Interviewer: What is the target, and where is its site?

Designer: It is the C-terminal part of a transcriptional regulatory protein from Actinomycetota. The site is a patch of helices and adjoining loops, mixing charged side chains with small ones. The binder is an antibody Fv. All structures and binding outcomes here are computed predictions, with no experimental measurement behind them.

Interviewer: The target sequence is: MQHVGPLAIDRRTRQVHLAGDAVALTPKEFDLLAYLPTDAGAVYSRQQILDEVWDPHFFGPTKTLDAHIAALRRKLGDTAWIATVRGVGFRLVDPTAETPTSPAADRPGAVPR

The starting antibody is: VH: QVQLQESGPGLVKPSETLSLTCTVSGFSIKNKSVHWVRQAPGKGLEWLGVIQTDGWTTYNTPFTSRLTISVDTSKNQFSLKLSSVTAADTAVYYCAREDKTALAHWGQGTLVTVSS VL: EIVLTQSPDFQSVTPKEKVTITCRASQSVYKYLHWYQQKPDQSPKLLIKHASNLESGIPSRFSGSGSGTDFTLTINSLEAEDAATYYCQQGNTNPFTFGQGTKLEIK

In silico complex, binder last:
């Protein structure tokens, strides 16, 4: 079972939970979600995703990946789970993770290390 | 408290562009999808499209050539533009915020009449 | 596109009776089927989300059931204020689609 913050992906059972709640996915949506964190934090190009999740001979509409990305974002309840990296591709990120703040220690709420 | 409010001209001439705004409050628009739905007088609900906060849009097939949905995060506003309108575009227009595939919060709606 | 077909289109009902409204999807929508109530000159109001989850503030006489392609909205002991048009909506895939609506009137 793989965890990306509160997101749990079980490839053996093909089950997904978000903060303990089951997330129902179509088979292709599961395949897509399970592929994105293959190497944690990596960005995958549209062609890499199509080749690995669909079929290298896939000739379907070019919008098929976009439709599945949109469905995943919707079912995860926060569009930030799947980041678009313009000109590169997509990345699965934990939007609830605390991001290291800039070294602006004099700003309210900033916490230096 | 989540609120959505549609606004725009109530009367639009045929062949012109219908332009509406949806002003939101009580939630951050950064991470939420907003939908547009319309209802012709005495008719059912017709889904128009959705915008995710990163600017990704999906339009219902009949509208792909005429519809533009956009977001202005600095104004907490979503916009709808429908070009080349006819009398068939007369309807109440709603914006609605999605919560995990359900349209949980709706604006009050604004009637747009297409007439000379 | 997923077509949702509601039944019946119209029903005239006596207060305190049980009412059932069905929604059939042309293909599986898993649990992503939602029910709305719309009264004249009002926006739709979410009643039930994800087939069976009652929305906060909705009376417990409303319930939903089903998964996949066949769904039911039930009103146990109808009240006069329940006179409205009811819609199902699927959110499994774009485009979102609505059923044609079911109008309930009070005898």
């Amino acid at each position: 079972m793989q965890h990306v913050g509160p997101l749990a992906i079980d490839r053996r059972t093909r089950q997904v939970h978000l903060a303990g709640d089951a997330v129902a996915l179509t088979p292709k949506e599961f395949d897509l979600l399970a592929y994105l964190p293959t190497d944690a934090g990596a960005v995958y190009s549209r062609q890499q995703i199509l080749d690995e999740v669909w079929d290298p001979h896939f000739f379907g509409p070019t919008k098929t990946l976009d439709a599945h990305i949109a469905a995943l974002r919707r079912k995860l309840g926060d569009t930030a789970w799947i980041a678009t990296v313009r000109g590169v591709g997509f990345r699965l990120v934990d939007p609830t993770a605390e991001t290291p703040t800039s070294p602006a220690a004099d700003r309210p709420g900033a916490v230096p290390r | 408290q989540v609120q959505l409010q549609e606004s725009g001209p109530g009367l639009v001439k045929p062949s012109e562009t219908l332009s509406l705004t949806c002003t939101v409050s009580g939630f951050s628009i950064k991470n939420k999808s907003v939908h547009w739905v319309r209802q012709a007088p005495g008719k059912g609900l017709e889904w128009l499209g959705v915008i995710q906060t990163d600017g990704w849009t999906t339009y219902n097939t009949p509208f792909t050539s005429r519809l533009t949905i956009s977001v202005d995060t600095s104004k907490n506003q979503f916009s709808l533009k429908l070009s080349s309108v006819t009398a068939a575009d007369t309807a109440v227009y709603y914006c609605a915020r999605e919560d995990k595939t359900a349209l949980a919060h709706w604006g009050q709606g604004t009637l747009v009449t297409v007439s000379s | 596109e997923i077509v949702l077909t509601q039944s019946p289109d119209f029903q005239s009902v006596t207060p305190k009776e049980k009412v059932t409204i069905t929604c059939r999807a042309s293909q599986s929508v898993y649990k992503y089927l939602h029910w709305y109530q719309q009264k004249p000159d009002q926006s739709p109001k979410l009643l039930i989300k994800h087939a069976s989850n009652l929305e906060s503030g909705i009376p417990s006489r409303f319930s939903g059931s089903g998964s996949g392609t066949d769904f039911t909205l039930t009103i146990n002991s109808l009240e006069a204020e329940d006179a409205a048009t009811y819609y199902c909506q699927q959110g499994n895939t774009n485009p979102f689609t609505f059923g044609q609506g079911t109008k309930l009137e009070i005898k």

Numbering runs sequentially along each chain, without an antibody scheme. How does the mutant heavy D54->S / light Y30->S fare?

Designer: Computed binding drops sharply. In the starting design, heavy D54 in CDR-H2 forms a salt bridge with target R73, and light Y30 in CDR-L1 rests against target T26. Serine offers neither the charge nor the ring, and the mutant has no reliable predicted placement. Either mutation could be responsible. The start remains our baseline.

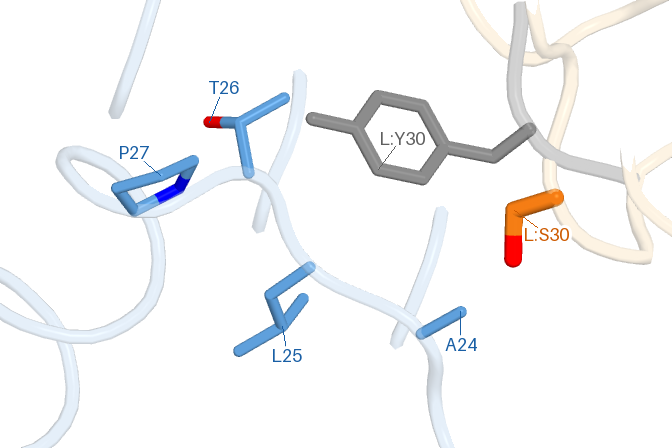
Light Y30->S near target A24, L25, T26 and P27, with the old side chain gray, the new one orange and target residues blue. Dashes in these pictures mark polar contacts in a single prediction; the text follows the consensus of the predictions, so the two can differ.

Interviewer: What about light Y32->E, also in CDR-L1?

Designer: It sends computed binding far down, so tyrosine stays. Light Y32 hydrogen-bonds to the backbone of target A24 and lies against A24 and K75. Glutamate might seem a partner for that lysine, but no dependable complex emerges. The spot probably needs the ring's broad surface more than a negative charge.

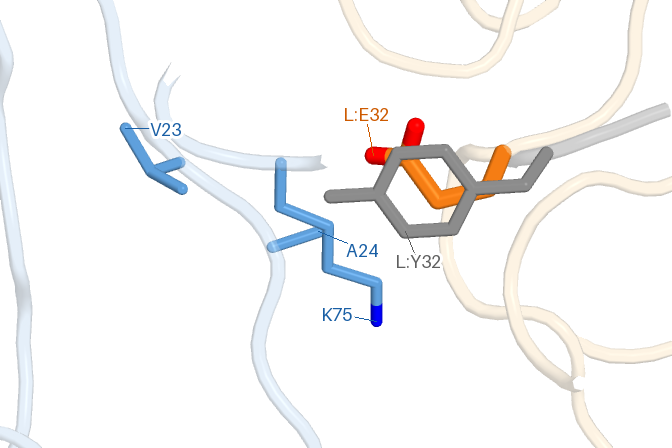
Light Y32->E beside target V23, A24 and K75.

Interviewer: And light N94->T, in CDR-L3?

Designer: Computed binding goes up greatly, and this becomes the baseline. The asparagine hydrogen-bonds to target R74, whereas threonine only grazes it. Heavy E98 also loses its salt bridge to that arginine, and heavy T101 its packing against it. These losses do not explain the gain. Perhaps the branched threonine better suits the loop's shape.

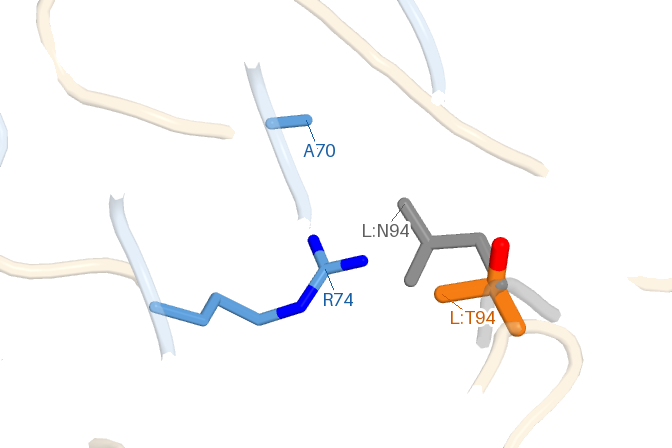
Light N94->T with target A70 and R74.

Interviewer: What does light Y30->G do?

Designer: It causes a steep fall in computed binding and is not kept. Glycine removes the side chain that lies against target T26, and the antibody's position becomes uncertain. This single mutation shows that light Y30 matters in the predictions, probably through its ring, though glycine may also loosen the loop.

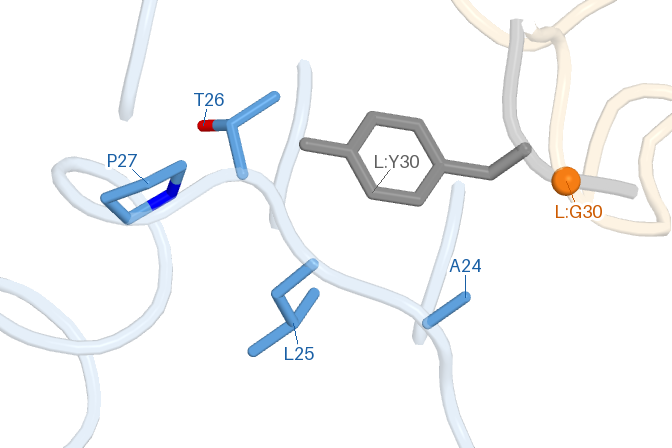
Light Y30->G near target A24, L25, T26 and P27.

Interviewer: How about heavy N31->Y / light Y30->R?

Designer: Computed binding is far lower, and the baseline stands. There, heavy N31 in CDR-H1 shares a backbone-to-backbone hydrogen bond with target T79, while light Y30 meets target T26. The mutant gives no trustworthy contacts to compare. Flexible, charged arginine may replace the ring poorly, but the bulkier residue at heavy 31 could also contribute.

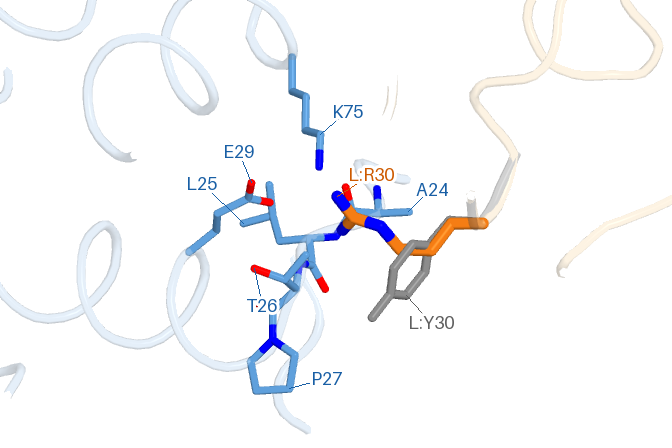
Light Y30->R, laid onto the baseline pose, with target residues including A24, T26, E29 and K75.

Interviewer: What happens with light N53->T, in CDR-L2?

Designer: Computed binding is essentially unchanged. Neither side chain keeps hold of the target, which may explain the tolerance. Elsewhere, heavy N31 gains packing against target A80 and heavy T101 against target R74, without evident benefit. The asparagine stays.

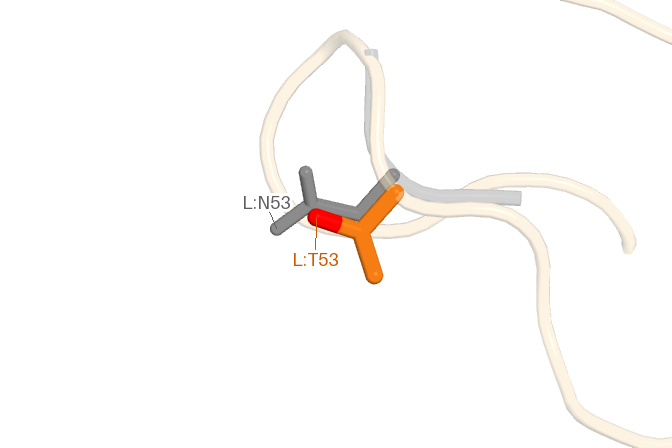
Light N53->T, with no target residue close enough to draw.

Interviewer: And light Y30->G / light T94->Y?

Designer: Computed binding goes down heavily, so neither is adopted. The pair removes the ring next to target T26 and puts a large one where threonine skims target R74, leaving no clear binding arrangement. Light Y30->G is very damaging alone, so this says little about tyrosine at light 94, except that it brings no rescue.

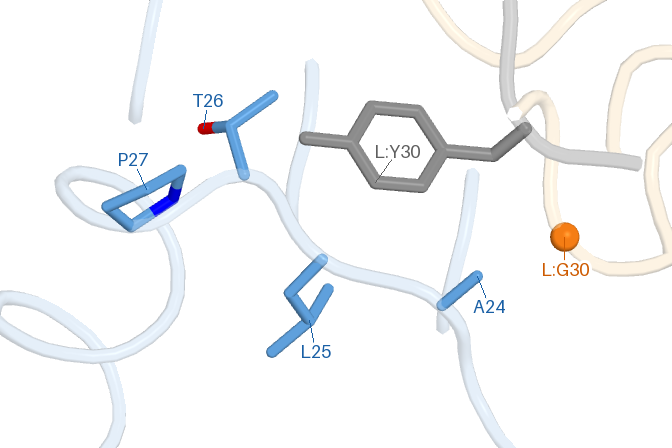
Light Y30->G alongside target A24, L25, T26 and P27.

Interviewer: What does heavy E98->M in CDR-H3 give?

Designer: A large decline in computed binding, so glutamate is retained. In the baseline it sits against target R74, although without a salt bridge. Methionine could in principle pack too, yet the mutant cannot be placed reliably. I infer that a negative charge near this arginine helps even without a direct ion pair.

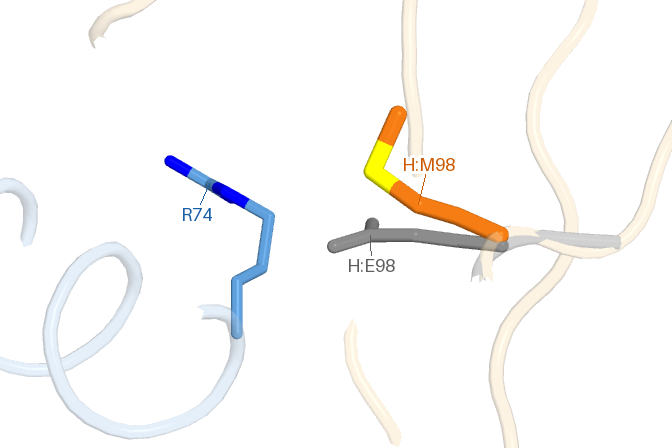
Heavy E98->M, laid onto the baseline pose, beside target R74.

Interviewer: How does heavy Q52->R in CDR-H2 compare?

Designer: Computed binding falls far below the baseline, which keeps its glutamine. Heavy Q52 hydrogen-bonds to target R73 and the backbone of A70, and nestles against target A70 and T79. With arginine, the complex is unresolved. A longer, positive side chain plausibly crowds this spot and repels target R73 and R74.

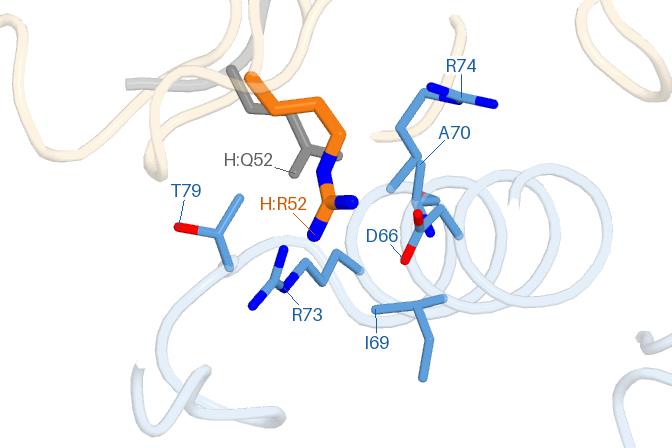
Heavy Q52->R, laid onto the baseline pose, among target residues including A70, R73, R74 and T79.

Interviewer: And heavy T58->H, in the same loop?

Designer: Computed binding goes up, making this the new baseline. Neither threonine nor histidine touches the target consistently. Meanwhile, heavy Q52 loses its hydrogen bond to target R73, and heavy W56 its packing against target D66. The contacts do not account for the improvement, which may be indirect.

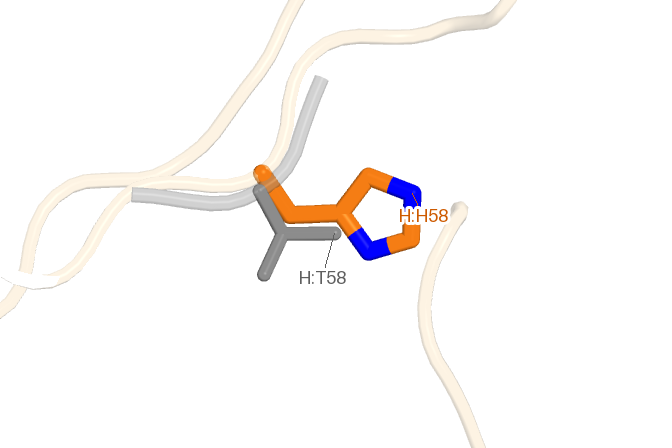
Heavy T58->H, with no target residue near enough to show.

Interviewer: What about heavy S33->E, in CDR-H1?

Designer: Computed binding holds about level, so serine remains. Serine just brushes target R74, while glutamate packs against it and forms a salt bridge. Heavy N31 gains a backbone hydrogen bond to target T79, and heavy Q52 and W56 recover the contacts just lost. The cost of taking a charge out of water may offset these additions.

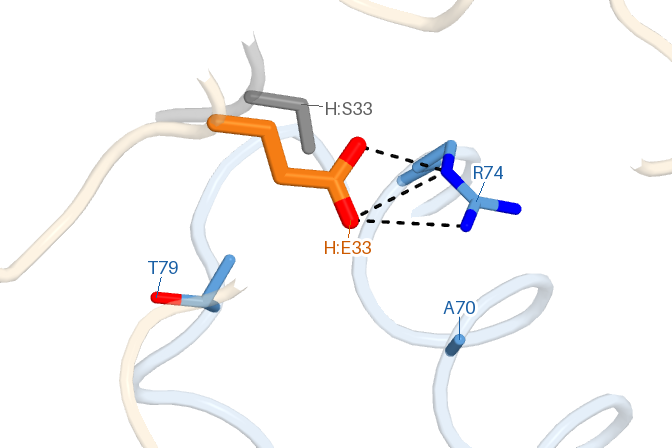
Heavy S33->E with target A70, R74 and T79.

Interviewer: How does heavy D54->T / light Y30->G turn out?

Designer: Computed binding plunges, and the baseline is unchanged. The mutant gives up the acid paired with target R73 and the ring that now covers target A24 and T26, and it has no convincing placement. Given its effect alone, light Y30->G could explain the fall, so the threonine cannot be judged separately.

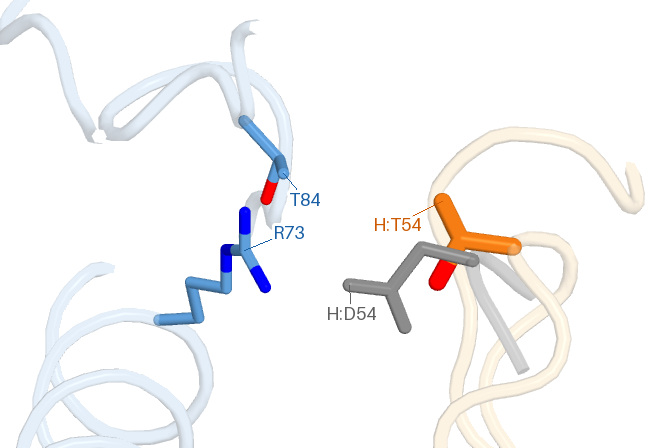
Heavy D54->T, laid onto the baseline pose, near target R73 and T84.

Interviewer: And heavy T53->G / heavy D54->E?

Designer: Computed binding rises, and both mutations enter the baseline. Heavy T53 has a glancing contact with target T79, and heavy D54 a salt bridge with target R73. Neither replacement makes a lasting contact, so that bridge appears dispensable here. Heavy N31 gains a hydrogen bond to target D78. Glycine might let CDR-H2 settle differently, but neither mutation can be credited alone.

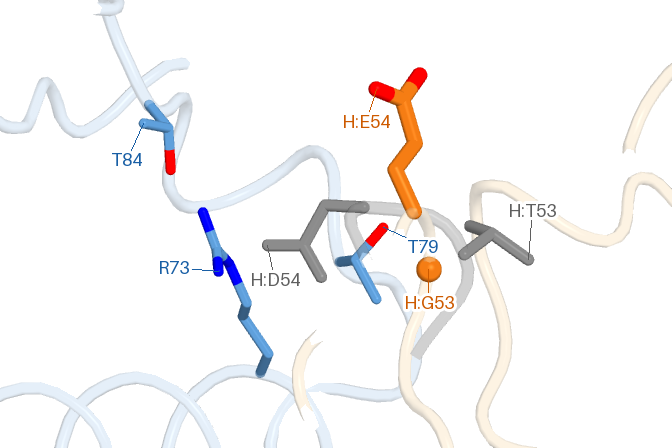
Heavy T53->G / heavy D54->E with target R73, T79 and T84.

Interviewer: What follows from heavy G53->Q?

Designer: Computed binding goes down a long way, so glycine stays. It has no persistent target contact to lose, yet glutamine leaves the binding arrangement in doubt. Since the earlier threonine is compatible with a complex, the longer glutamine may lack room near the target loop around T79, or may distort CDR-H2.

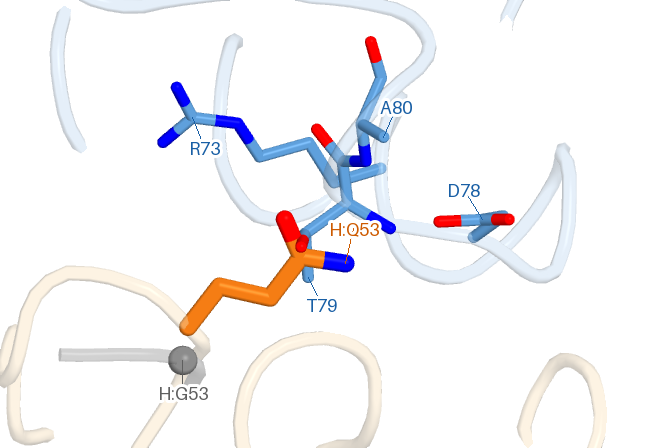
Heavy G53->Q, laid onto the baseline pose, near target R73, D78, T79 and A80.

Interviewer: What about heavy K30->T / heavy K100->W?

Designer: Computed binding goes down, and both lysines stay. At heavy 30 in CDR-H1, the backbone hydrogen bond to target T79 survives. In CDR-H3, heavy K100 lies along target L76 and G77, while tryptophan meets only G77. A rigid ring may follow this surface less well, though the two mutations are not separated.

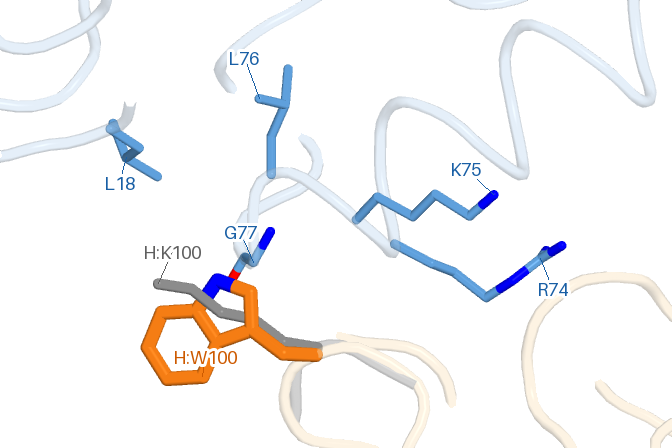
Heavy K100->W with target L18, R74, K75, L76 and G77.

Interviewer: Which design ranks highest overall?

Designer: The one carrying heavy T53->G / heavy D54->E / heavy T58->H / light N94->T. Its computed binding is far above the start's, and its interface is predicted with confidence.

Its sequence is: VH: QVQLQESGPGLVKPSETLSLTCTVSGFSIKNKSVHWVRQAPGKGLEWLGVIQGEGWTHYNTPFTSRLTISVDTSKNQFSLKLSSVTAADTAVYYCAREDKTALAHWGQGTLVTVSS VL: EIVLTQSPDFQSVTPKEKVTITCRASQSVYKYLHWYQQKPDQSPKLLIKHASNLESGIPSRFSGSGSGTDFTLTINSLEAEDAATYYCQQGNTTPFTFGQGTKLEIK

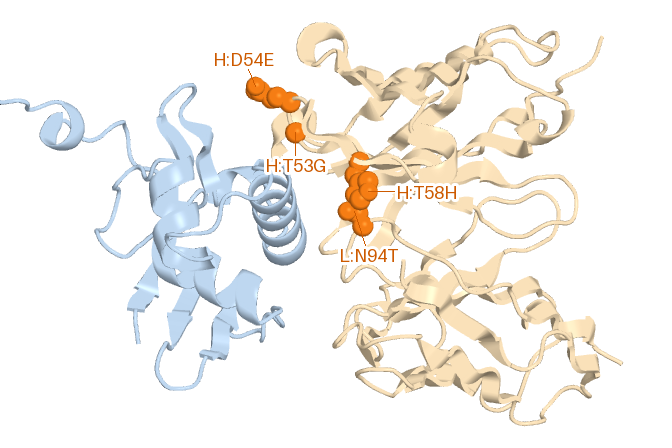
The whole final complex, with the target pale blue, the binder pale orange and side chains that differ from the start as orange spheres.

Interviewer: What does this target want from a binder?

Designer: The predictions favor tyrosines at light 30 and 32, covering target A24, T26 and K75. They also favor an acid at heavy 98, which in this design forms a salt bridge with target R74, and a neutral amide at heavy 52, bonding to the backbone of target A70.

Around these, heavy K30, N31 and K32 hydrogen-bond to the target loop from G77 to T79. Heavy W56 lies against target A67 and A70, and heavy K100 along target L76 and G77. Light K31 bonds to the backbone of target A22, and light N92 to target K75. No single mutation tests these supporting residues.

At the margins, the predictions prefer threonine at light 94, histidine at heavy 58, and glycine with glutamate at heavy 53 and 54, although none grips the target. They disfavor losing either light-chain ring, methionine in place of the acid at heavy 98, arginine at heavy 52 and glutamine at heavy 53. An extra salt bridge is no guarantee of higher computed binding.